Researcher: The target is a YceI-like domain-containing protein from Chitinophaga.

Target sequence: MRTLTFILTIFCLLAFKAPAPRGVKWVVLNNILVRVSGSTNVNKFSCEIKNYPYRDTLICYQNNGSEIVRLSGKLEMAVFDFDCLDKMMTHDLRETLKANQHPSLRIALLSLQKYPAQNGAPEQLCGNVAIELAGVTKEMSLYLTTTTDDQKMIHMAGSKNIRFSDFGLVPPRKFGGMIRAKDDLVVSFQFNFKVID

Starting nanobody, numbered sequentially: QVQLQESGGGLVQAGGSLRLSCAASGRTDDILLMGWYRQAPGKERELVATIFFSGITLYADSVRGRFTIARDNAKNTVYLQMNSLNPEDTAVYYCNAFGPDDDDDSVGSYWGQGTQVTVSS

A model of the two together, with the target as the first chain:
């Protein structure tokens, strides 16, 4: 009886001592889009990064009994890779974002409401991200649209209103204040992942 | 704040082709993806094809190889080229877009009114 109880206790502890979480790996694909859109008192602007030349992997974990997915890993992009399709505007963006002092934009997908469904139709999921820009890190919630395909690809897109001031930045002004950027920005992104075992 | 206008539906004989168009207006520079769904009488609305603002495309198995989705960024218009049509393709085709919601930093889903495609045998 005591030996059986001890064996059951040890076996239950080993059975309930979950193995280290098996992370599902999401390899970041090269075809990305990160877009920053904003306006001045006289026009609108849009600046994009279209290529992710690095091999990064996110690891997805899911606790027992929870739908919530936690992710580890981050995406790092060069602020100098932003292209506003205009040399002056691209230069102005780089200066405003303090690209020489803070050359990296970093995005960590921290969590998702649930693991994306395997059915091919787009669905909306709430997620949490951390964005580091100009040396300032902000965590934020946003809604993501996700789709999966039969080739184990995950396509994820999102959009979030932010402000220059959220990152300790001052909206740029030119010509003595005759042209003034508004504080509000929209960040839109598309990341694509390959799921690997 | 995104309005979608479909066009290009109609009657076509089996084996024929049709090209659907969906023009987006309003707050279009923040659209994340656009796509086509269809609904046949007595059936649920089903995904046909999707194109992300990155240019990535996705197709339902039933249309893969026959239909092509494409986007003209200058016109904010998405096209569905439908080739080798058969009577099972008869449905109302709806344009769909995901983009920013006006009021709360969330993503909204927007729909057109639909365009009828009828494939005769």
């Amino acid at each position: 009886m005591r030996t059986l109880t001890f064996i059951l206790t040890i076996f239950c502890l080993l059975a309930f001592k979950a193995p280290a979480p098996r992370g599902v790996k999401w390899v970041v694909l090269n075809n990305i889009l990160v877009r920053v859109s904003g306006s001045t008192n006289v026009n609108k602007f849009s600046c994009e990064i279209k290529n992710y030349p690095y091999r990064d992997t996110l690891i997805c974990y899911q606790n027992n009994g929870s739908e919530i997915v936690r992710l580890s890993g981050k995406l790092e992009m060069a602020v100098f890779d932003f292209d506003c399709l205009d040399k002056m505007m691209t230069h102005d963006l780089r200066e405003t974002l303090k690209a020489n002092q803070h050359p990296s934009l970093r995005i960590a997908l921290l969590s998702l409401q649930k693991y994306p469904a395997q059915n091919g139709a787009p669905e909306q999921l709430c997620g949490n991200v951390a964005i580091e820009l100009a040396g300032v890190t902000k965590e934020m919630s946003l809604y993501l649209t996700t789709t999966t395909d039969d080739q184990k690809m995950i396509h994820m897109a999102g959009s979030k209103n932010i402000r220059f001031s959220d990152f300790g930045l001052v909206p740029p002004r030119k010509f003595g204040g005759m042209i003034r950027a508004k504080d509000d920005l929209v960040v839109s992104f598309q990341f694509n992942f390959k799921v690997i075992d | 704040q995104v309005q979608l206008q479909e066009s290009g539906g109609g009657l076509v004989q089996a084996g024929g082709s049709l090209r659907l168009s969906c023009a987006a207006s309003g707050r279009t520079d923040d659209i994340l993806l656009m796509g086509w769904y269809r609904q046949a009488p007595g059936k649920e609305r089903e995904l046909v094809a999707t194109i992300f603002f990155s240019g990535i495309t996705l197709y339902a198995d039933s249309v893969r190889g026959r239909f092509t989705i494409a986007r003209d960024n200058a016109k904010n218009t998405v096209y569905l080229q439908m080739n080798s049509l058969n009577p099972e393709d008869t449905a109302v085709y709806y344009c769909n877009a995901f983009g920013p919601d006006d009021d709360d930093d969330s993503v909204g889903s927007y729909w057109g009114q639909g365009t009828q495609v009828t494939v005769s045998s």

Modeller: All structures and binding changes here are computed, and none is confirmed by measurement.

Researcher: The binder's Val107, in CDR3, packs against the target's Gln124 and Tyr143. Would you expect valine 107 to tyrosine to help engagement?

Modeller: No, it should hinder engagement, so the starting design remains the current lead. The mutant has no reliable modelled pose. A large aromatic ring may not fit where the compact valine sits.

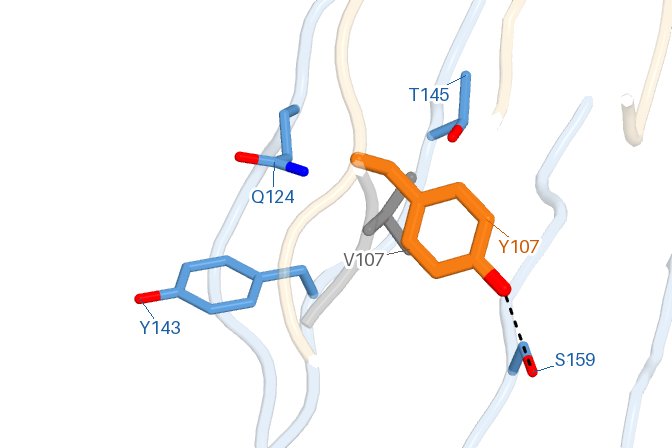
Valine 107 to tyrosine near target Gln124 and Tyr143, with the old side chain gray, the new one orange and target residues blue. In every panel, a dashed line is a polar contact in that particular model; the description keeps to bonds found in a majority of the models.

Researcher: In CDR2, Phe53 contacts target Leu33, Arg35, Ser188, Phe189 and Gln190, while CDR3's Asp105 forms a salt bridge with target Lys160. Would phenylalanine 53 to tyrosine plus aspartate 105 to tyrosine make the binder better?

Modeller: Probably not; it looks worse, and neither edit stays. Its placement is uncertain. Losing the charge pair or burying a hydroxyl could each be costly.

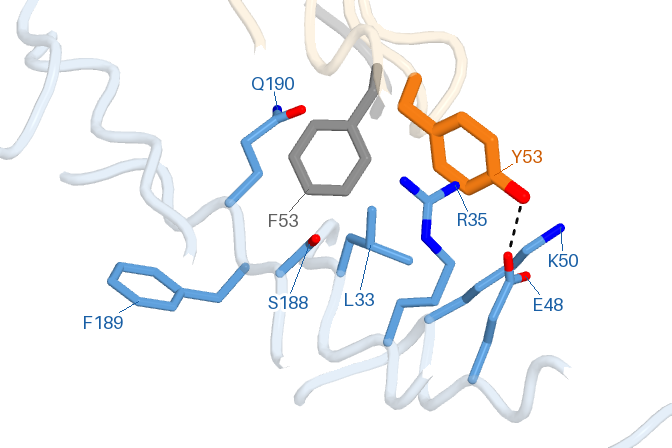
Phenylalanine 53 to tyrosine near target Leu33, Arg35 and Gln190.

Researcher: CDR3's Phe98 rests on target Pro122 and Thr145. True or false: the phenylalanine 98 to asparagine mutant binds less tightly than the current lead.

Modeller: False; it is predicted to bind more tightly and becomes the current lead. Asn98 only grazes target Gln124 and Thr145, and binder Ser106 loses its packing on target Tyr143. These contacts don't explain the gain, though a smaller, polar residue may relieve crowding.

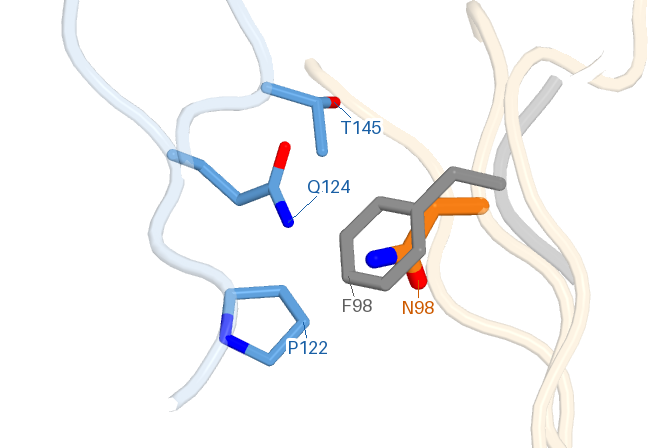
Phenylalanine 98 to asparagine near target Pro122, Gln124 and Thr145.

Researcher: In CDR2, Ser54 touches target Leu33 and hydrogen-bonds to Gln190, while Leu58 lies against target Thr147 and His155. Say we engineered serine 54 to histidine and leucine 58 to asparagine. Gain, loss, or no real change?

Modeller: A large predicted loss, so both are dropped. No dependable pose emerges. Histidine may disrupt the serine's hydrogen bond, and asparagine gives up leucine's nonpolar surface, but the effects can't be separated.

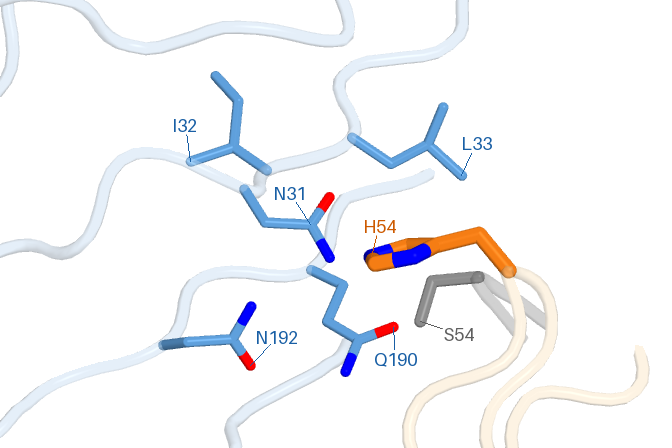
Serine 54 to histidine near target Asn31, Leu33 and Gln190.

Researcher: CDR3's Asp104 hydrogen-bonds to target Asn161, and binder Phe53 still sits by target Leu33, Arg35 and Gln190. Should phenylalanine 53 to isoleucine with aspartate 104 to serine help engagement?

Modeller: No, it should hinder it, and the current lead stands. With no trustworthy pose, the cause is unclear. Serine may fall short of Asn161, and isoleucine offers less surface than a ring.

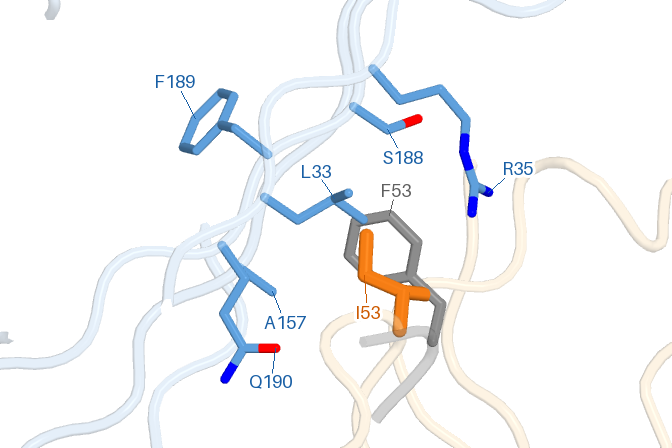
Phenylalanine 53 to isoleucine near target Leu33, Arg35 and Phe189.

Researcher: Take binder Asp104, on target Asn161, and binder Val107, on target Gln124 and Tyr143. Would aspartate 104 to tyrosine with valine 107 to isoleucine make the binder better?

Modeller: Probably, yes, and both edits enter the current lead. Tyr104 spreads over target Ser159, Lys160, Asn161 and Val186. Ile107 keeps valine's partners, adds target Leu144 and Thr145, and makes a backbone hydrogen bond to Gln124. Binder Leu32 also picks up target Thr145. Broader coverage of these strands plausibly helps, though neither edit can be credited individually.

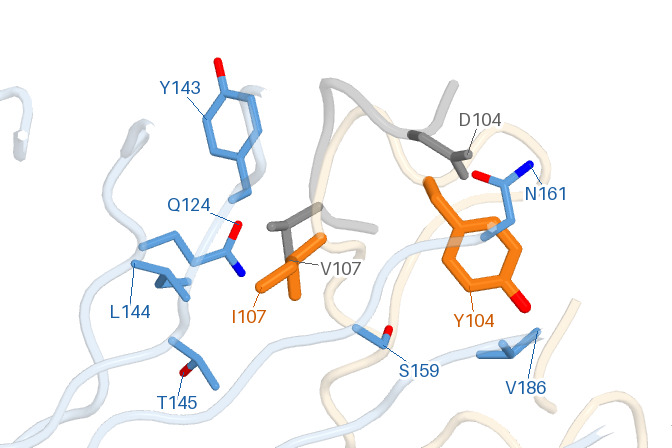
Valine 107 to isoleucine and aspartate 104 to tyrosine near target Gln124, Tyr143, Ser159 and Asn161.

Researcher: The binder's own Leu33, in CDR1, meets target Pro122 and Thr145, and CDR2's Ile56 meets target His155 and Gln190. True or false: leucine 33 to lysine with isoleucine 56 to threonine weakens binding.

Modeller: True, predicted binding is far weaker, and both are discarded. The mutant can't be placed with confidence. Burying a charge beside proline may be costly, as may trimming isoleucine's nonpolar surface.

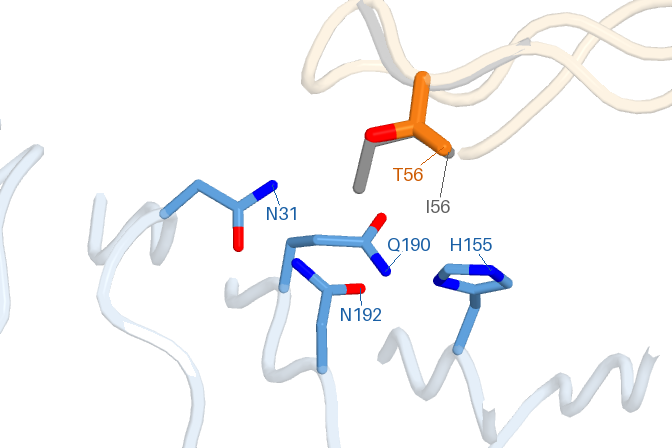
Isoleucine 56 to threonine, overlaid on the earlier design's pose, near target His155, Gln190 and Asn192.

Researcher: CDR2's Phe52 lies across target Thr147, His155, Ala157 and Gln190. Say we engineered phenylalanine 52 to tryptophan. Gain, loss, or no real change?

Modeller: A predicted loss, so the current lead is unchanged. Trp52 adds target Thr145 and Thr146 and a hydrogen bond to Thr147, and binder Ile56 reaches target Asn192. But binder Leu32, Ser54 and Leu58 lose their respective contacts with target Thr145, Leu33 and His155. In these surroundings, the bigger ring may displace its neighbours.

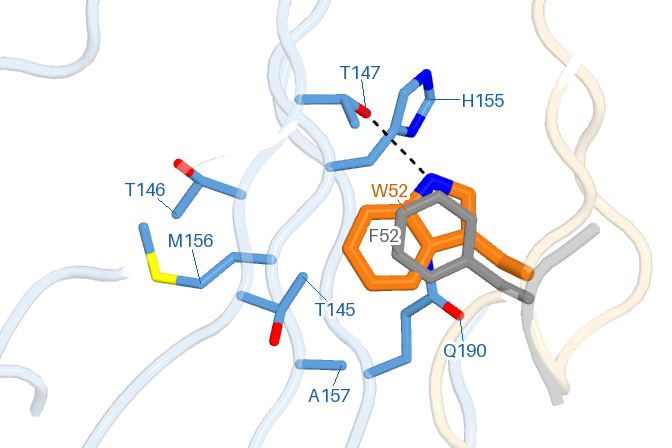
Phenylalanine 52 to tryptophan near target Thr145, Thr147, His155 and Ala157.

Researcher: Binder Ser106, in CDR3, now touches target Tyr143, and Phe53 keeps its patch around target Leu33 and Arg35. Would you expect phenylalanine 53 to leucine with serine 106 to glycine to help?

Modeller: No, it should hinder engagement severely, and neither is kept. There is no convincing pose to inspect. Glycine could loosen the loop, and leucine may fit the patch less well.

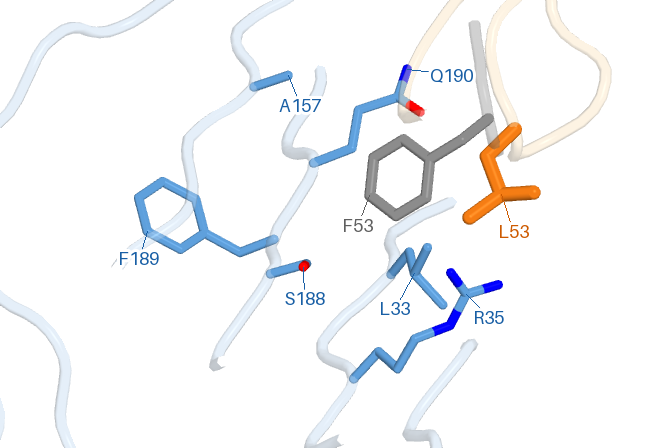
Phenylalanine 53 to leucine near target Leu33, Arg35 and Phe189.

Researcher: Binder Phe52 spans target Thr147, His155, Ala157 and Gln190, and binder Tyr104 covers target Ser159 to Asn161 and Val186. Would phenylalanine 52 to leucine plus tyrosine 104 to phenylalanine be better?

Modeller: Probably not; it looks worse, so the current lead holds. Phe104 retains tyrosine's partners, and binder Ser54 gains a backbone hydrogen bond to target Gln190, but Leu52 no longer reaches Thr147 or Ala157. That suggests an underfilled site, although the missing hydroxyl at 104 could also matter.

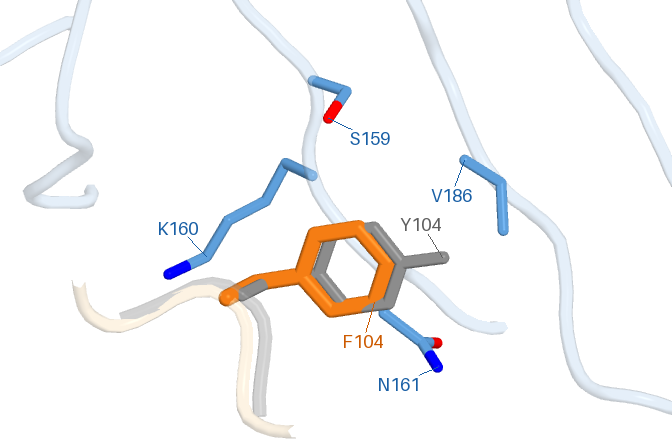
Tyrosine 104 to phenylalanine near target Ser159, Lys160, Asn161 and Val186.

Researcher: Binder Leu33 contacts target Pro122 and Thr145, and binder Phe52 still lies on target Thr147, His155, Ala157 and Gln190. True or false: leucine 33 to valine with phenylalanine 52 to tryptophan binds less tightly.

Modeller: False; predicted binding is far tighter, making this the current lead. Val33 touches only Thr145, while Trp52 extends to target Pro122, Thr145 and Thr146. Binder Leu47 and Thr50 gain target Ala121 and Pro122 respectively, and Phe53 forms a backbone hydrogen bond to Gln190, though binder Leu32 and Ser54 each lose some packing. Since tryptophan alone looks worse, the shorter valine probably makes room for it.

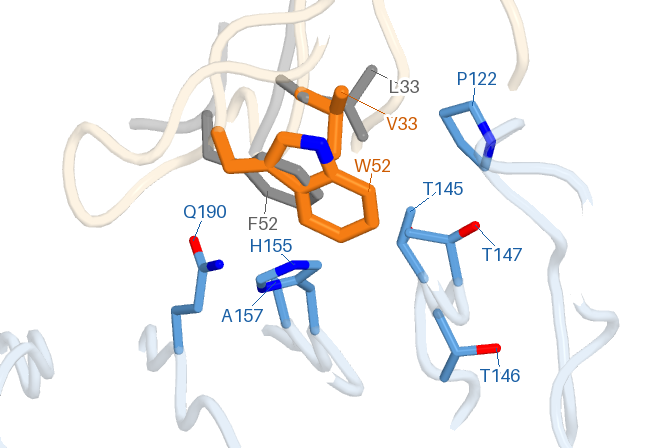
Phenylalanine 52 to tryptophan and leucine 33 to valine near target Pro122, Thr145, Thr147 and His155.

Researcher: Binder Ser54 hydrogen-bonds to target Gln190 through side chain and backbone, and binder Ser106 just brushes target Tyr143. Say we engineered serine 54 to asparagine and serine 106 to proline. Gain, loss, or no real change?

Modeller: A modelled loss, so both serines stay. Asn54 trades its Gln190 hydrogen bonds for one to target Asn31's backbone. Pro106 settles against Tyr143, but binder Ile107 loses target Thr145. Proline's rigidity may distort CDR3, though either edit could contribute.

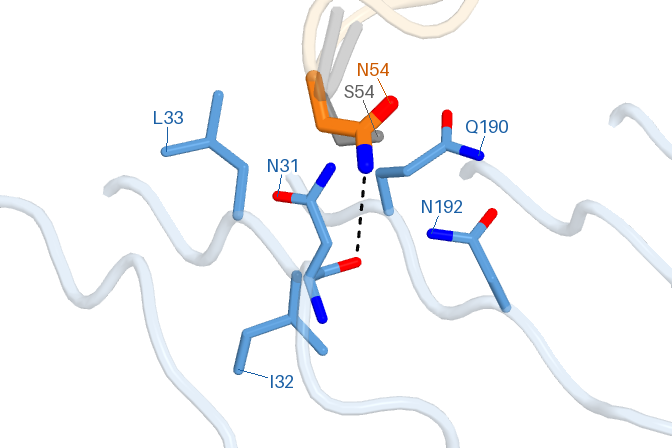
Serine 54 to asparagine near target Asn31, Leu33 and Gln190.

Researcher: CDR3's Asp103 hardly reaches target Asn161, and binder Phe53 has its usual patch plus the backbone bond to target Gln190. Should phenylalanine 53 to isoleucine with aspartate 103 to glycine help engagement?

Modeller: No, predicted engagement seems unaffected, and the current lead remains. Ile53 holds target Leu33, Arg35 and Gln190, but loses Ser188, Phe189 and the backbone bond. Gly103 stays peripheral, and binder Pro100 leaves target Ser159. The ring seems dispensable in this background.

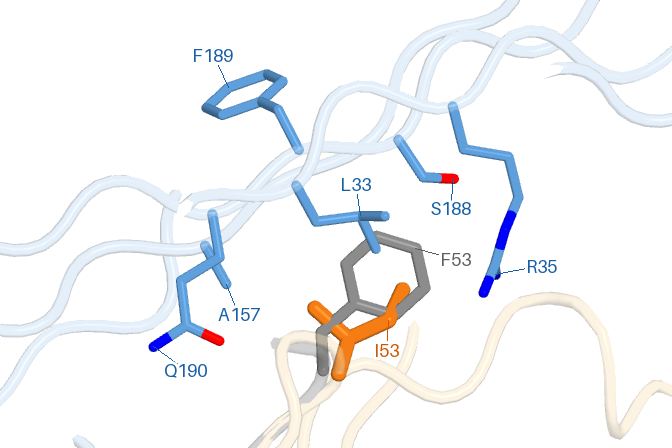
Phenylalanine 53 to isoleucine near target Leu33, Arg35 and Gln190.

Researcher: Binder Phe53 and Ser54 both pack against and hydrogen-bond to target Gln190. Would phenylalanine 53 to isoleucine with serine 54 to asparagine make the binder better?

Modeller: Probably not; it looks unchanged and isn't adopted. Ile53 touches only target Leu33 and Arg35, while Asn54 keeps the Gln190 bonds and adds one to target Asn31's backbone, perhaps compensating. Asparagine's acceptability here casts suspicion on proline in the earlier pairing.

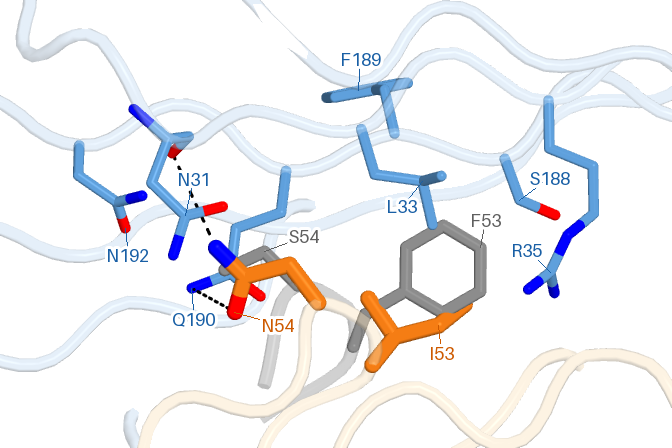
Phenylalanine 53 to isoleucine and serine 54 to asparagine near target Asn31, Arg35 and Gln190.

Researcher: CDR1's Asp29 grazes target Arg35, as binder Ser106 does target Tyr143. True or false: aspartate 29 to phenylalanine with serine 106 to proline binds less tightly.

Modeller: True, far less tightly by prediction, and both are rejected. Phe29 finds target Ser37 and Val186, and Pro106 meets Tyr143, but binder Tyr104 loses target Ser159 and Lys160. Proline may again be reshaping CDR3, though removing an acid near Arg35 could also hurt.

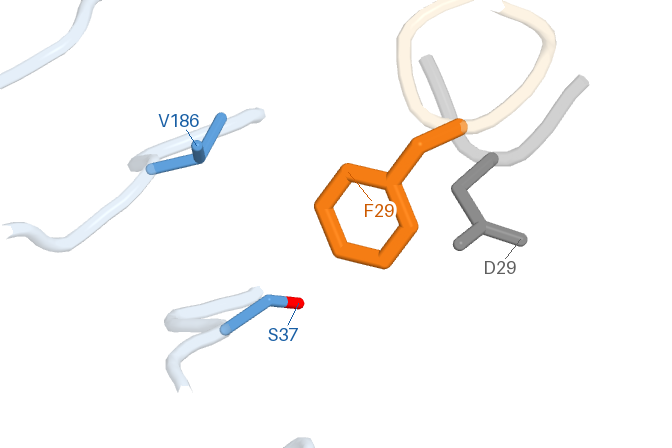
Aspartate 29 to phenylalanine near target Ser37 and Val186.

Researcher: Which design is best overall?

Modeller: The one carrying Val33, Trp52, Asn98, Tyr104 and Ile107. It has a confidently modelled interface and is predicted to bind far better than the start.

Final sequence: QVQLQESGGGLVQAGGSLRLSCAASGRTDDILVMGWYRQAPGKERELVATIWFSGITLYADSVRGRFTIARDNAKNTVYLQMNSLNPEDTAVYYCNANGPDDDYDSIGSYWGQGTQVTVSS

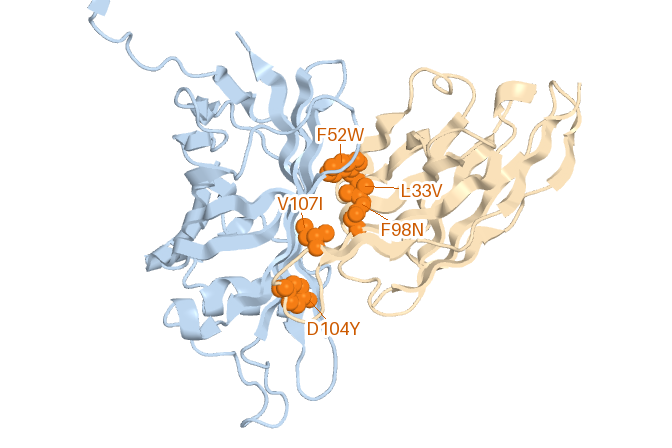
The whole final complex, with the target pale blue, the binder pale orange and side chains that differ from the start as orange spheres.

Researcher: What does this target want from a binder?

Modeller: The predictions favor well-fitted coverage of its strands. Binder position 52 is central: tryptophan spans target Pro122, Thr145 to Thr147, His155, Ala157 and Gln190, but pays off only alongside the smaller valine at 33. Binder 53 suits phenylalanine, or isoleucine in the final background, against target Leu33 and Arg35. Binder 54 suits a small polar residue that hydrogen-bonds to target Gln190.

In CDR3, they favor asparagine at 98, which ends up hydrogen-bonded to target Gln124, together with tyrosine at 104 over target Ser159 to Asn161 and isoleucine at 107 against target Tyr143 to Thr145.

They disfavor tyrosine at binder 107 and phenylalanine at 98. On the weaker evidence of paired edits, they also argue against lysine at 33, leucine at 52, histidine at 54, polar replacements at 56 and 58, and proline or glycine at 106. Added bulk seems to help only where its neighbours leave room.